The target, a DUF1838 domain-containing protein from Actinomycetes: MARKPRSTVRAALAASVATLAVAATLSGSAQAHPAPAPTDPGSLFASLSDPNARLFLQTLGRPDGRDMVFRISGSVLDQVSGNAYGAALPHGAKLFGFEGYNIRRLYRQPGTDDVYQLSREIVFYTDPVTGKRLTEWTNPLDGRTRPLPPVNNEHVNGHYRIKGGKLYSVLGTAEVPLDTAVVPKTIHDQLVWTTDAAPLYDLRTRYRIPETFGLVDNTYASWELFDFYVDRDEARARDNARQVPKGAMEVTNSWTRNGPYIPAMCIAETGSPGNLVYHARSWSLDSFDALEPWLKDIVRAEYPLYRHAPDAVDPAPNDTTWTSFYRQELAPKNVTWKQWCDNGGR

The starting design, a 92-residue minibinder: MTDKEAKELMKEIYDIVINNDRNASRYKIKDLLLEKDLFGQFIFFGPFIIIGLNNGDIVIVDLNPETEKVSYASSEDLDKVITLTFDELDEM

Computed backbone of the complex, before any changes:
Amino acid sequence: MARKPRSTVRAALAASVATLAVAATLSGSAQAHPAPAPTDPGSLFASLSDPNARLFLQTLGRPDGRDMVFRISGSVLDQVSGNAYGAALPHGAKLFGFEGYNIRRLYRQPGTDDVYQLSREIVFYTDPVTGKRLTEWTNPLDGRTRPLPPVNNEHVNGHYRIKGGKLYSVLGTAEVPLDTAVVPKTIHDQLVWTTDAAPLYDLRTRYRIPETFGLVDNTYASWELFDFYVDRDEARARDNARQVPKGAMEVTNSWTRNGPYIPAMCIAETGSPGNLVYHARSWSLDSFDALEPWLKDIVRAEYPLYRHAPDAVDPAPNDTTWTSFYRQELAPKNVTWKQWCDNGGR
Amino acid sequence: MTDKEAKELMKEIYDIVINNDRNASRYKIKDLLLEKDLFGQFIFFGPFIIIGLNNGDIVIVDLNPETEKVSYASSEDLDKVITLTFDELDEM
Repeated sequence: MARKPRSTVRAALAASVATLAVAATLSGSAQAHPAPAPTDPGSLFASLSDPNARLFLQTLGRPDGRDMVFRISGSVLDQVSGNAYGAALPHGAKLFGFEGYNIRRLYRQPGTDDVYQLSREIVFYTDPVTGKRLTEWTNPLDGRTRPLPPVNNEHVNGHYRIKGGKLYSVLGTAEVPLDTAVVPKTIHDQLVWTTDAAPLYDLRTRYRIPETFGLVDNTYASWELFDFYVDRDEARARDNARQVPKGAMEVTNSWTRNGPYIPAMCIAETGSPGNLVYHARSWSLDSFDALEPWLKDIVRAEYPLYRHAPDAVDPAPNDTTWTSFYRQELAPKNVTWKQWCDNGGR
Repeated sequence: MTDKEAKELMKEIYDIVINNDRNASRYKIKDLLLEKDLFGQFIFFGPFIIIGLNNGDIVIVDLNPETEKVSYASSEDLDKVITLTFDELDEM
């Protein structure tokens, strides 16, 4: 009888708050290791006897282990000013567009039932009128213009396990069955499923950074809705047990989040709701090359890491908007968030 | 934590979940865990409430009507998993 090695595995509920539900699946504790070349396509798909598991796998990535892109296009709106800001930020105002993508790949760790989704996520904020990329934002409450860095989540990893022909999300020492969490139904010519997530955590404990961004009780809280749409006939055609499907499955997702102001806005939360509403669509593409030229140009010039999904499992906590802001703006300048805000982002 | 402490925590979480709506449950569970110095994180996901304690232990509430239960998994002892059905929790 094989005994599992004892490890220092710690349960980690890690959701990237800028990531869609599929990519926001929780990371497990993992040893750092290089990801092998793309997995034998037969090994992932052939090991899943449950058709819902095979469907869900194709939303996580390509069964052939190559890169898959989820293009993200949406808006960020001010729902309610959380303090006496009423005249400066009207209710429901579109504050930003945002435009970007998640790039991901799957692999099965050789000799195991563990499956990893390795991803990165980059999203640029855009002017709500012109649609042009923003690199700064003027807070109407204090009149100050500050840098507006993108969502720059260099690693967002998911850990899954194949068990009894089904797929589980791995959360430290626990497993969550996906076949009871995600149940598609047929609506007209589509398979459709809806899920929600409502994370609540202390940023310092969860991400091991020395910053709370003025959150009430040092606590991040959000609520998120996800709808997924897949063409029924495509899903059926791809579910042929004789061959692993090629390319990315066509997936459309609609996403809504209610959550706190982002760090670059320099608006502290109060006892009243002062929340952002995100509303976005995402859709799958086969590769980085399928992105629009303007996105590819920015990424090639400024963020070349995002041309490919990660090639190794990173044991560090997944990136979020908050950890990437800390890494980009606070740590290099050796300032707190309050100091950053008071000094105009300097 | 001890088995007794884990079962007591599972019962307290369960009582919050069955007596409150989802949003109230989020904040009441946070307050409970803060009082015990155990707050780390949690997420409501589909029929699950998944709670990661700051010591690495996990509590999962399964609200699926066919499999209603609360589970506790130790981060230090991989064989230590405690499961209580909602019927068992009601009897406590």

The site centred on target strand Thr195–Leu200, which paired with the binder's first strand through backbone hydrogen bonds. Around it, the target offered charges at Asp196 and Arg206 and a hydrophobic patch including Leu171, Val176 and Ala181. All structures and binding effects here were computed, not measured, and may be mistaken. Each trial was compared with the parent, the best design up to that point.

## Trial 1: Leu78

The mutation p.Leu78Val shortened a loop residue that rested against target Thr173. Predicted binding was essentially unchanged, and the parent was kept. Valine made no stable contact, suggesting that the original one contributed little.

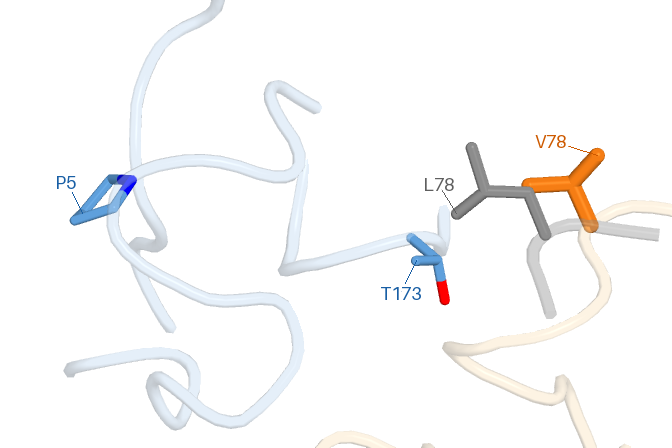
The p.Leu78Val site, with the old side chain in gray, the new in orange, and target Pro5 and Thr173 in blue. Throughout, dashed lines are the polar contacts of just the one model drawn; the text counts only contacts that most of the models share.

## Trial 2: Arg26 and Phe44

In p.Arg26Phe + p.Phe44Ile, both original residues touched target Ala198, and the arginine also hydrogen-bonded to the target backbone at Pro199 and Ser222. The variant was predicted to bind more weakly and was dropped. It could not be placed reliably on the target, so contacts offered no explanation.

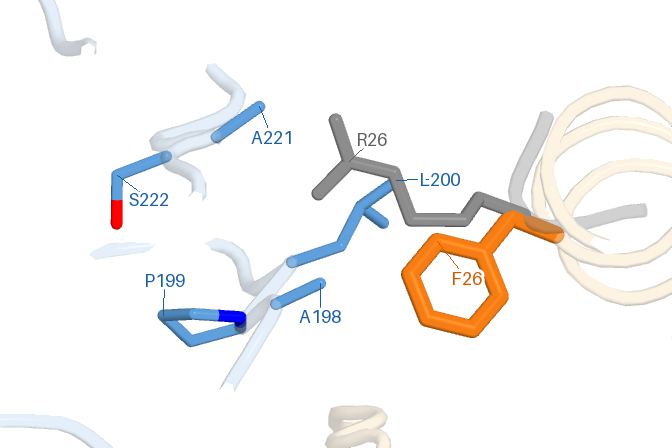
The p.Arg26Phe site with target Ala198, Pro199 and Ser222.

## Trial 3: Ile43

On the first strand, p.Ile43Phe replaced a side chain touching target Leu13, Leu26, Ala197 and Pro199. The modelled interface was about as good as before, so the parent stayed. The binder shifted, and the ring traded both leucines for target Thr25, perhaps an even exchange.

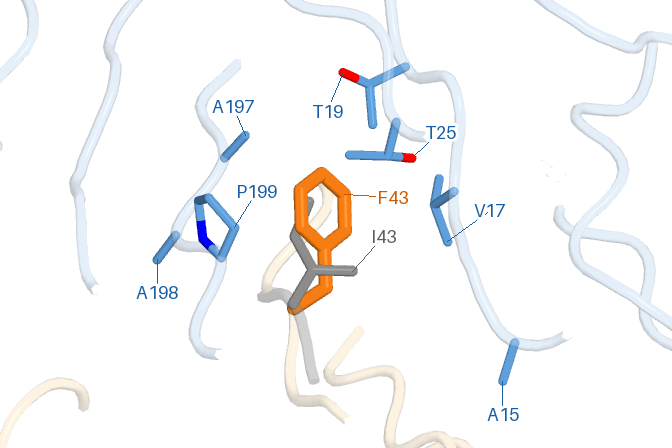
The p.Ile43Phe site with target Thr25, Ala197 and Pro199.

## Trial 4: Ile43 again

The mutation p.Ile43Leu moved the branch point of that same side chain. Predicted binding again held level, and isoleucine was retained. Leucine lay against target Ala197, Ala198 and Pro199; the position apparently tolerated several hydrophobic shapes.

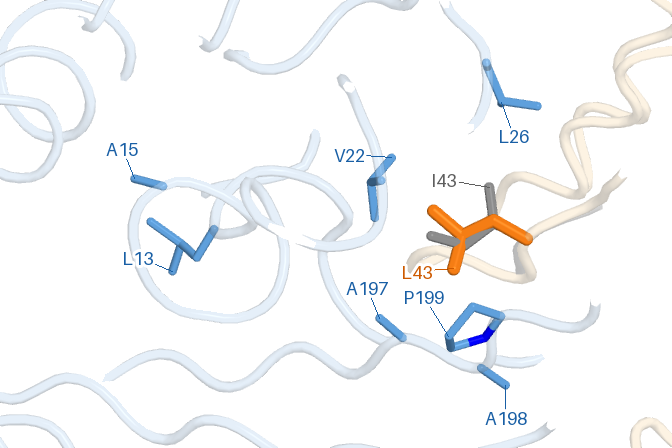
The p.Ile43Leu site with target Ala197, Ala198 and Pro199.

## Trial 5: Gly40 and Phe44

The pair p.Gly40Leu + p.Phe44Gly redistributed bulk along the first strand. Gly40 had only grazed target Tyr201, Asp202 and Thr205, while Phe44 packed against target Ala198 and paired with its backbone. The modelled interface improved greatly, and the variant became the parent.

Leu40 now leaned on target Arg206, and Gly44 preserved the backbone bond, which requires no side chain. Added packing, relief of crowding between the strands, or both could have been responsible.

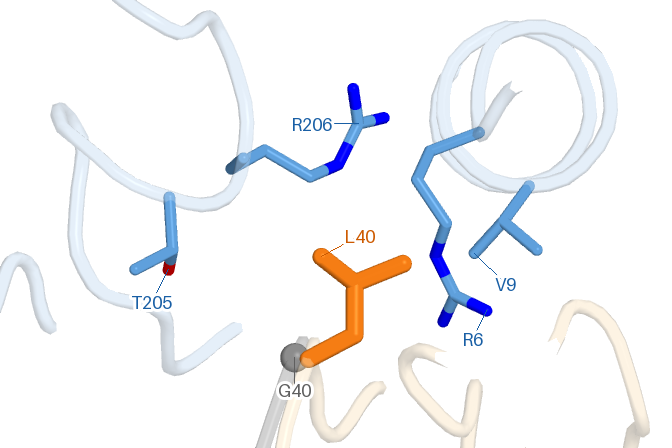
The p.Gly40Leu site with target Thr205 and Arg206.

## Trial 6: Ile58

On the third strand, p.Ile58Ser removed a hydrophobic group touching target Leu171, Gly172 and Ala174. The mutation was predicted to boost binding and was carried forward. In a shifted pose, Ser58 hydrogen-bonded to target Thr173 through both side chain and backbone, and the backbone of binder Ala73 bonded to it too. A small polar residue probably suited the polar groups of this target loop better.

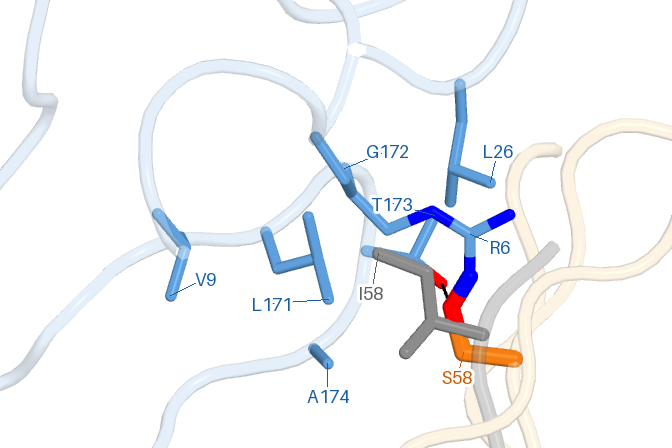
The p.Ile58Ser site with target Leu171, Thr173 and Ala174.

## Trial 7: Gln41

With p.Gln41Glu, a carboxylate replaced an amide that hydrogen-bonded to target Arg206. Predicted to bind more tightly, this variant became the parent. The pose adjusted and Glu41 formed a salt bridge with that arginine. The likely benefit was a complementary charge on a side chain of nearly the same shape.

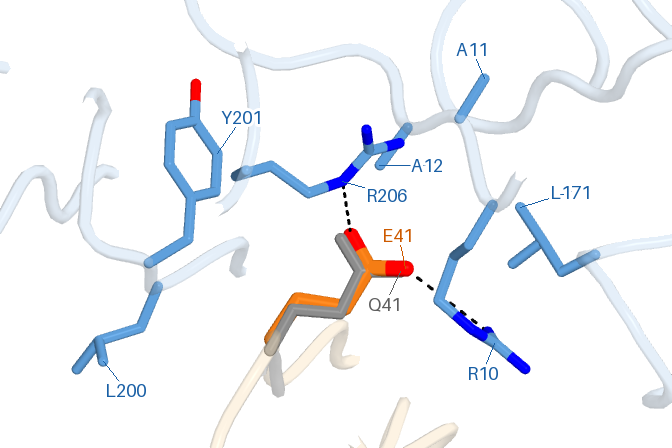
The p.Gln41Glu site with target Tyr201 and Arg206.

## Trial 8: Glu76

The mutation p.Glu76Phe altered a loop residue with no lasting target contact in the parent. The modelled interface deteriorated sharply, and glutamate stayed. The ring only brushed target Thr173 and Ala174, but the binder moved and Gly44 lost its backbone bond to target Ala198. The harm may therefore have been indirect.

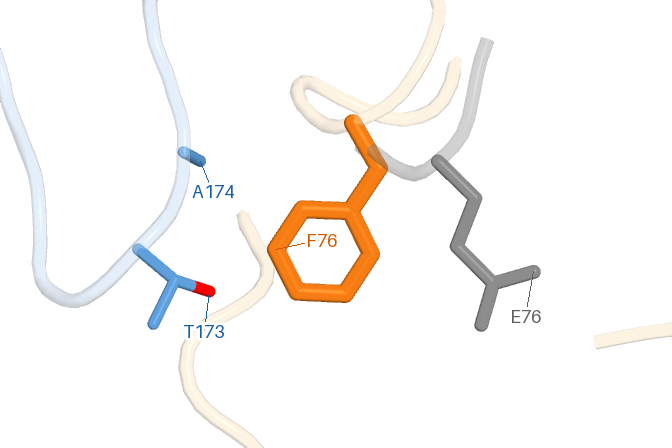
The p.Glu76Phe site with target Thr173 and Ala174, the old binder overlaid on the new pose.

## Trial 9: Arg26 and Gly46

The pair p.Arg26Met + p.Gly46Lys changed two residues bonded to the target backbone, the arginine at Pro199 and Ser222 and the glycine at Asp196. It was predicted to diminish binding greatly and was discarded. In the altered pose, Met26 touched target Ala198 without either hydrogen bond, while Lys46 kept one bond to target Asp196 but lost the backbone pairing. Either loss could have mattered.

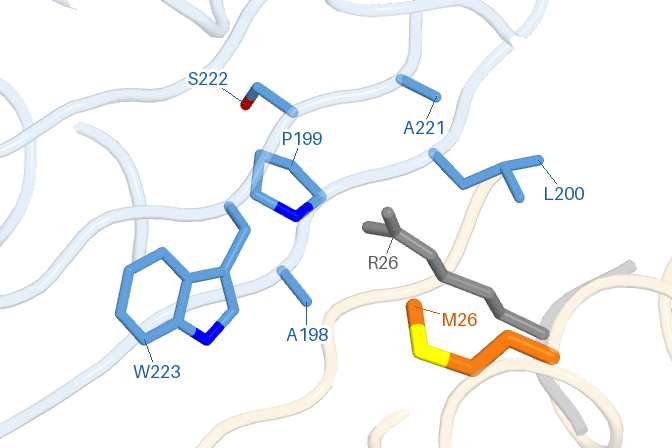
The p.Arg26Met site with target Ala198, Pro199 and Ser222.

## Trial 10: Ile60

The mutation p.Ile60Val trimmed a third-strand residue lying against target Ala174. Predicted binding scarcely moved, and the parent stood. Valine still reached that alanine, so the extra carbon seemed dispensable.

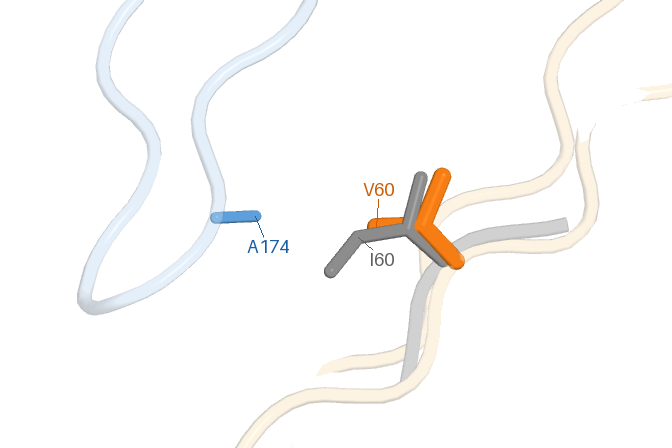
The p.Ile60Val site with target Ala174.

## Trial 11: Tyr27 and Leu40

In p.Tyr27Trp + p.Leu40Lys, the original residues touched target Leu200 and Arg206, respectively. The variant was predicted to bind more weakly and was set aside. As the pose shifted, Trp27 added contacts with target Thr219 and Ala221, whereas Lys40 left the arginine and merely skimmed target Tyr201. Repulsion between positive charges was plausible, although neither mutation was tested alone.

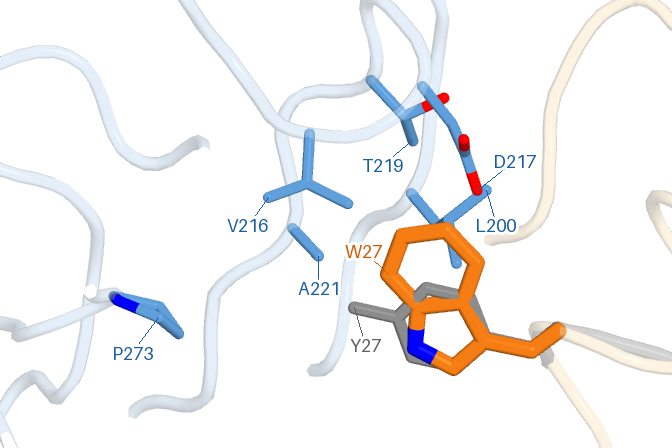
The p.Tyr27Trp site with target Leu200, Thr219 and Ala221.

## Trial 12: Gly44

The mutation p.Gly44Leu added a side chain where glycine made only a backbone bond to target Ala198. The modelled interface deteriorated markedly, so glycine remained. Leucine kept the bond and touched target Ala198 and Trp223, but binder Arg22 lost contact with that alanine and binder Gly46 lost one bond to target Asp196. Bulk here probably disturbed its neighbours.

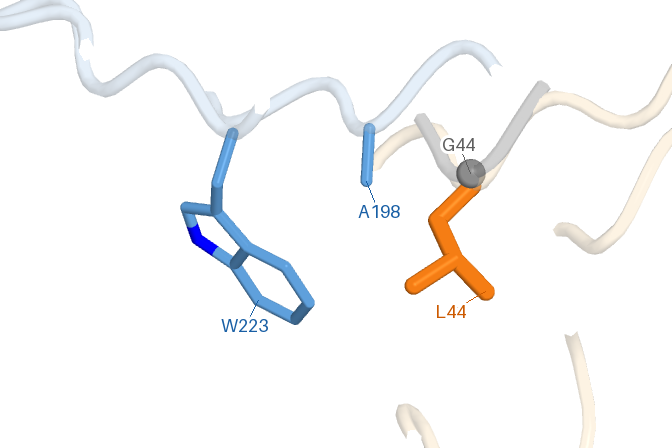
The p.Gly44Leu site with target Ala198 and Trp223.

## Trial 13: Gly44 and Ile60

The combination p.Gly44Leu + p.Ile60Val changed residues contacting target Ala198 and Ala174, respectively. It was predicted to bind far more weakly and was not kept. Leu44 again pressed on target Ala198, Val60 hardly reached the target, and binder Gly46 lost its bonds to target Asp196. Given the single mutations, leucine was the likelier cause.

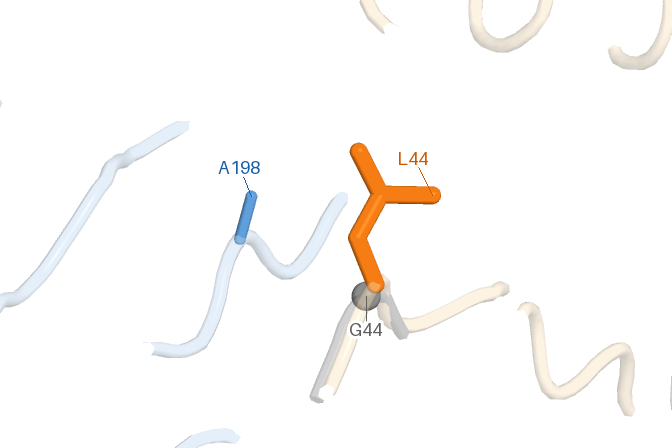
The p.Gly44Leu site in the double variant, with target Ala198.

## Trial 14: Pro47

The mutation p.Pro47Met replaced a loop proline nestled against target Ala181. It was predicted to diminish binding severely, and proline was retained. No dependable pose emerged to explain this, though proline's rigid ring may have shaped the loop leaving the first strand.

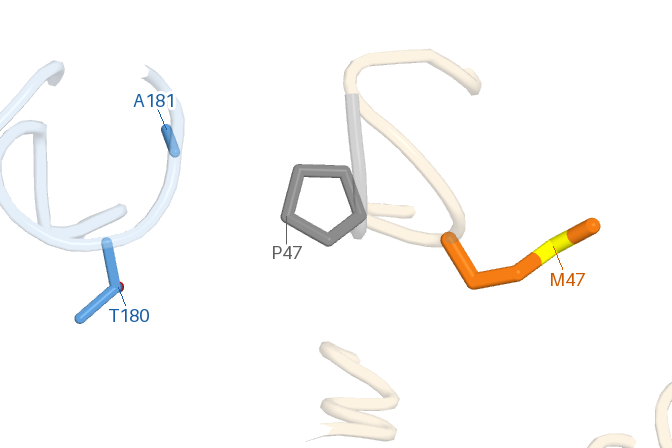
The p.Pro47Met site with target Thr180 and Ala181, the variant overlaid on the parent's pose.

## Trial 15: Gly44 again

With p.Gly44Asp, a short acidic residue replaced the glycine paired with target Ala198. The modelled interface deteriorated, leaving the parent in place. Aspartate kept the pairing and packed against the alanine, but binder Arg22 lost its salt bridge to target Asp196, and binder Arg26 its bond to target Ser222. As with leucine, a side chain here seemed to disrupt nearby contacts.

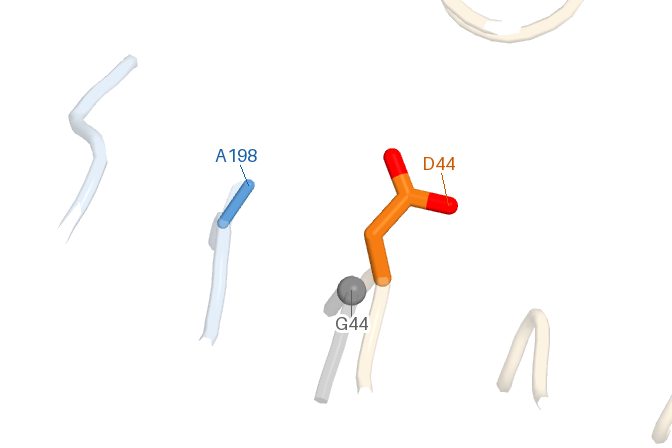
The p.Gly44Asp site with target Ala198.

## Trial 16: Phe42

The mutation p.Phe42Arg put a charge on a residue whose backbone paired with target Leu200. The variant was predicted to bind much more weakly and was rejected. The binder shifted, the pairing disappeared, and arginine made only glancing contacts with target Leu26, Leu171, Ala197 and Leu200. Such nonpolar surroundings probably accommodated a charge poorly.

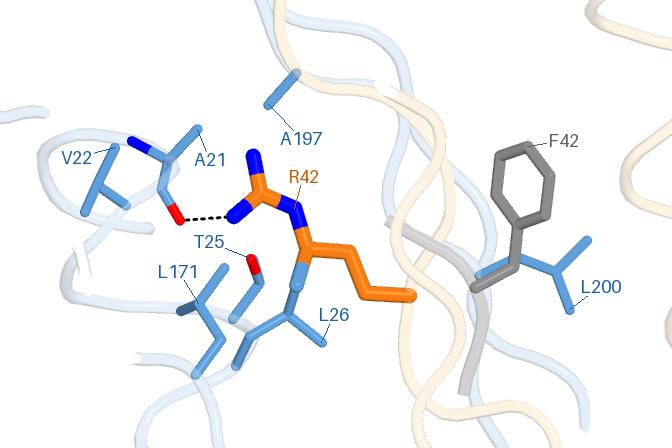
The p.Phe42Arg site with target Leu26, Leu171, Ala197 and Leu200.

## Trial 17: Arg26

On its own, p.Arg26Met removed the guanidinium group bonded to the target backbone at Pro199 and Ser222. The modelled interface deteriorated greatly, and arginine stayed. Methionine lay against target Ala198 and Leu200, but its side chain could not donate hydrogen bonds. That loss probably explained the result and could have sufficed in trial 9, leaving the effect of p.Gly46Lys unresolved.

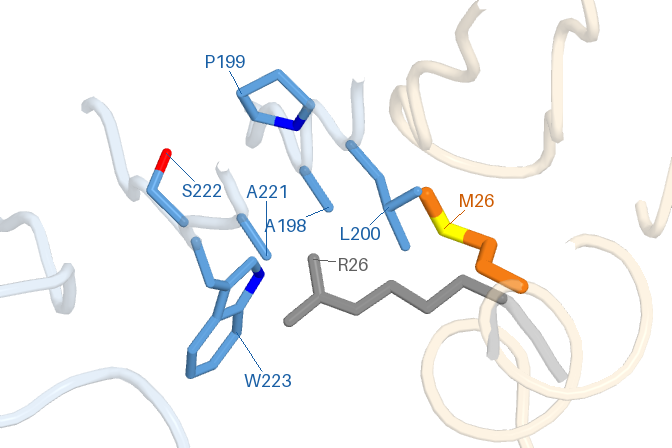
The single p.Arg26Met mutation with target Pro199, Leu200 and Ser222.

## The resulting design

The best design carried p.Gly40Leu + p.Gln41Glu + p.Phe44Gly + p.Ile58Ser and was predicted to bind far more tightly than the start, with a confidently modelled interface.

Its sequence: MTDKEAKELMKEIYDIVINNDRNASRYKIKDLLLEKDLFLEFIGFGPFIIIGLNNGDSVIVDLNPETEKVSYASSEDLDKVITLTFDELDEM

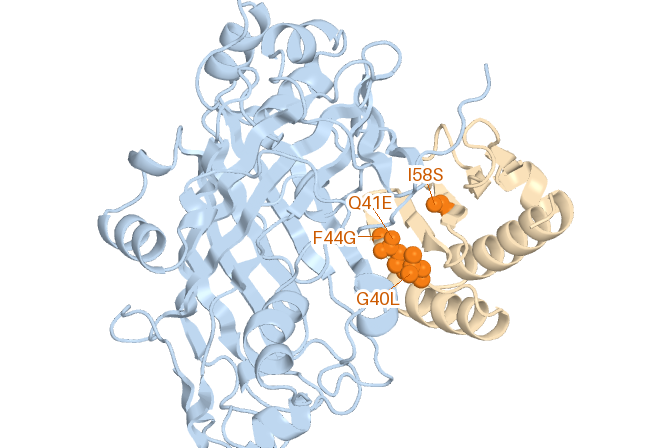
The whole final complex, with the target in pale blue, the binder in pale orange, and side chains differing from the start as orange spheres.

The predictions favored a binder whose Phe42, Gly44 and Gly46 paired with the target backbone at Leu200, Ala198 and Asp196. Polar side chains supported this pairing: Arg22 met target Asp196, Arg26 donated hydrogen bonds to the target backbone, and small Ser58 engaged target Thr173. Facing target Arg206, they favored acidic Glu41, with nonpolar Leu40 alongside. Binder Phe45, Pro47, Phe48 and Ile50 covered the hydrophobic patch, while positions 43, 60 and 78 tolerated the single hydrophobic swaps tried.

The predictions argued against adding a side chain at binder position 44, or placing methionine at 26 or 47, arginine at 42, phenylalanine at 76 and, less certainly, lysine at 40. Extra packing was generally a poor trade when it cost hydrogen bonds along the target's strand.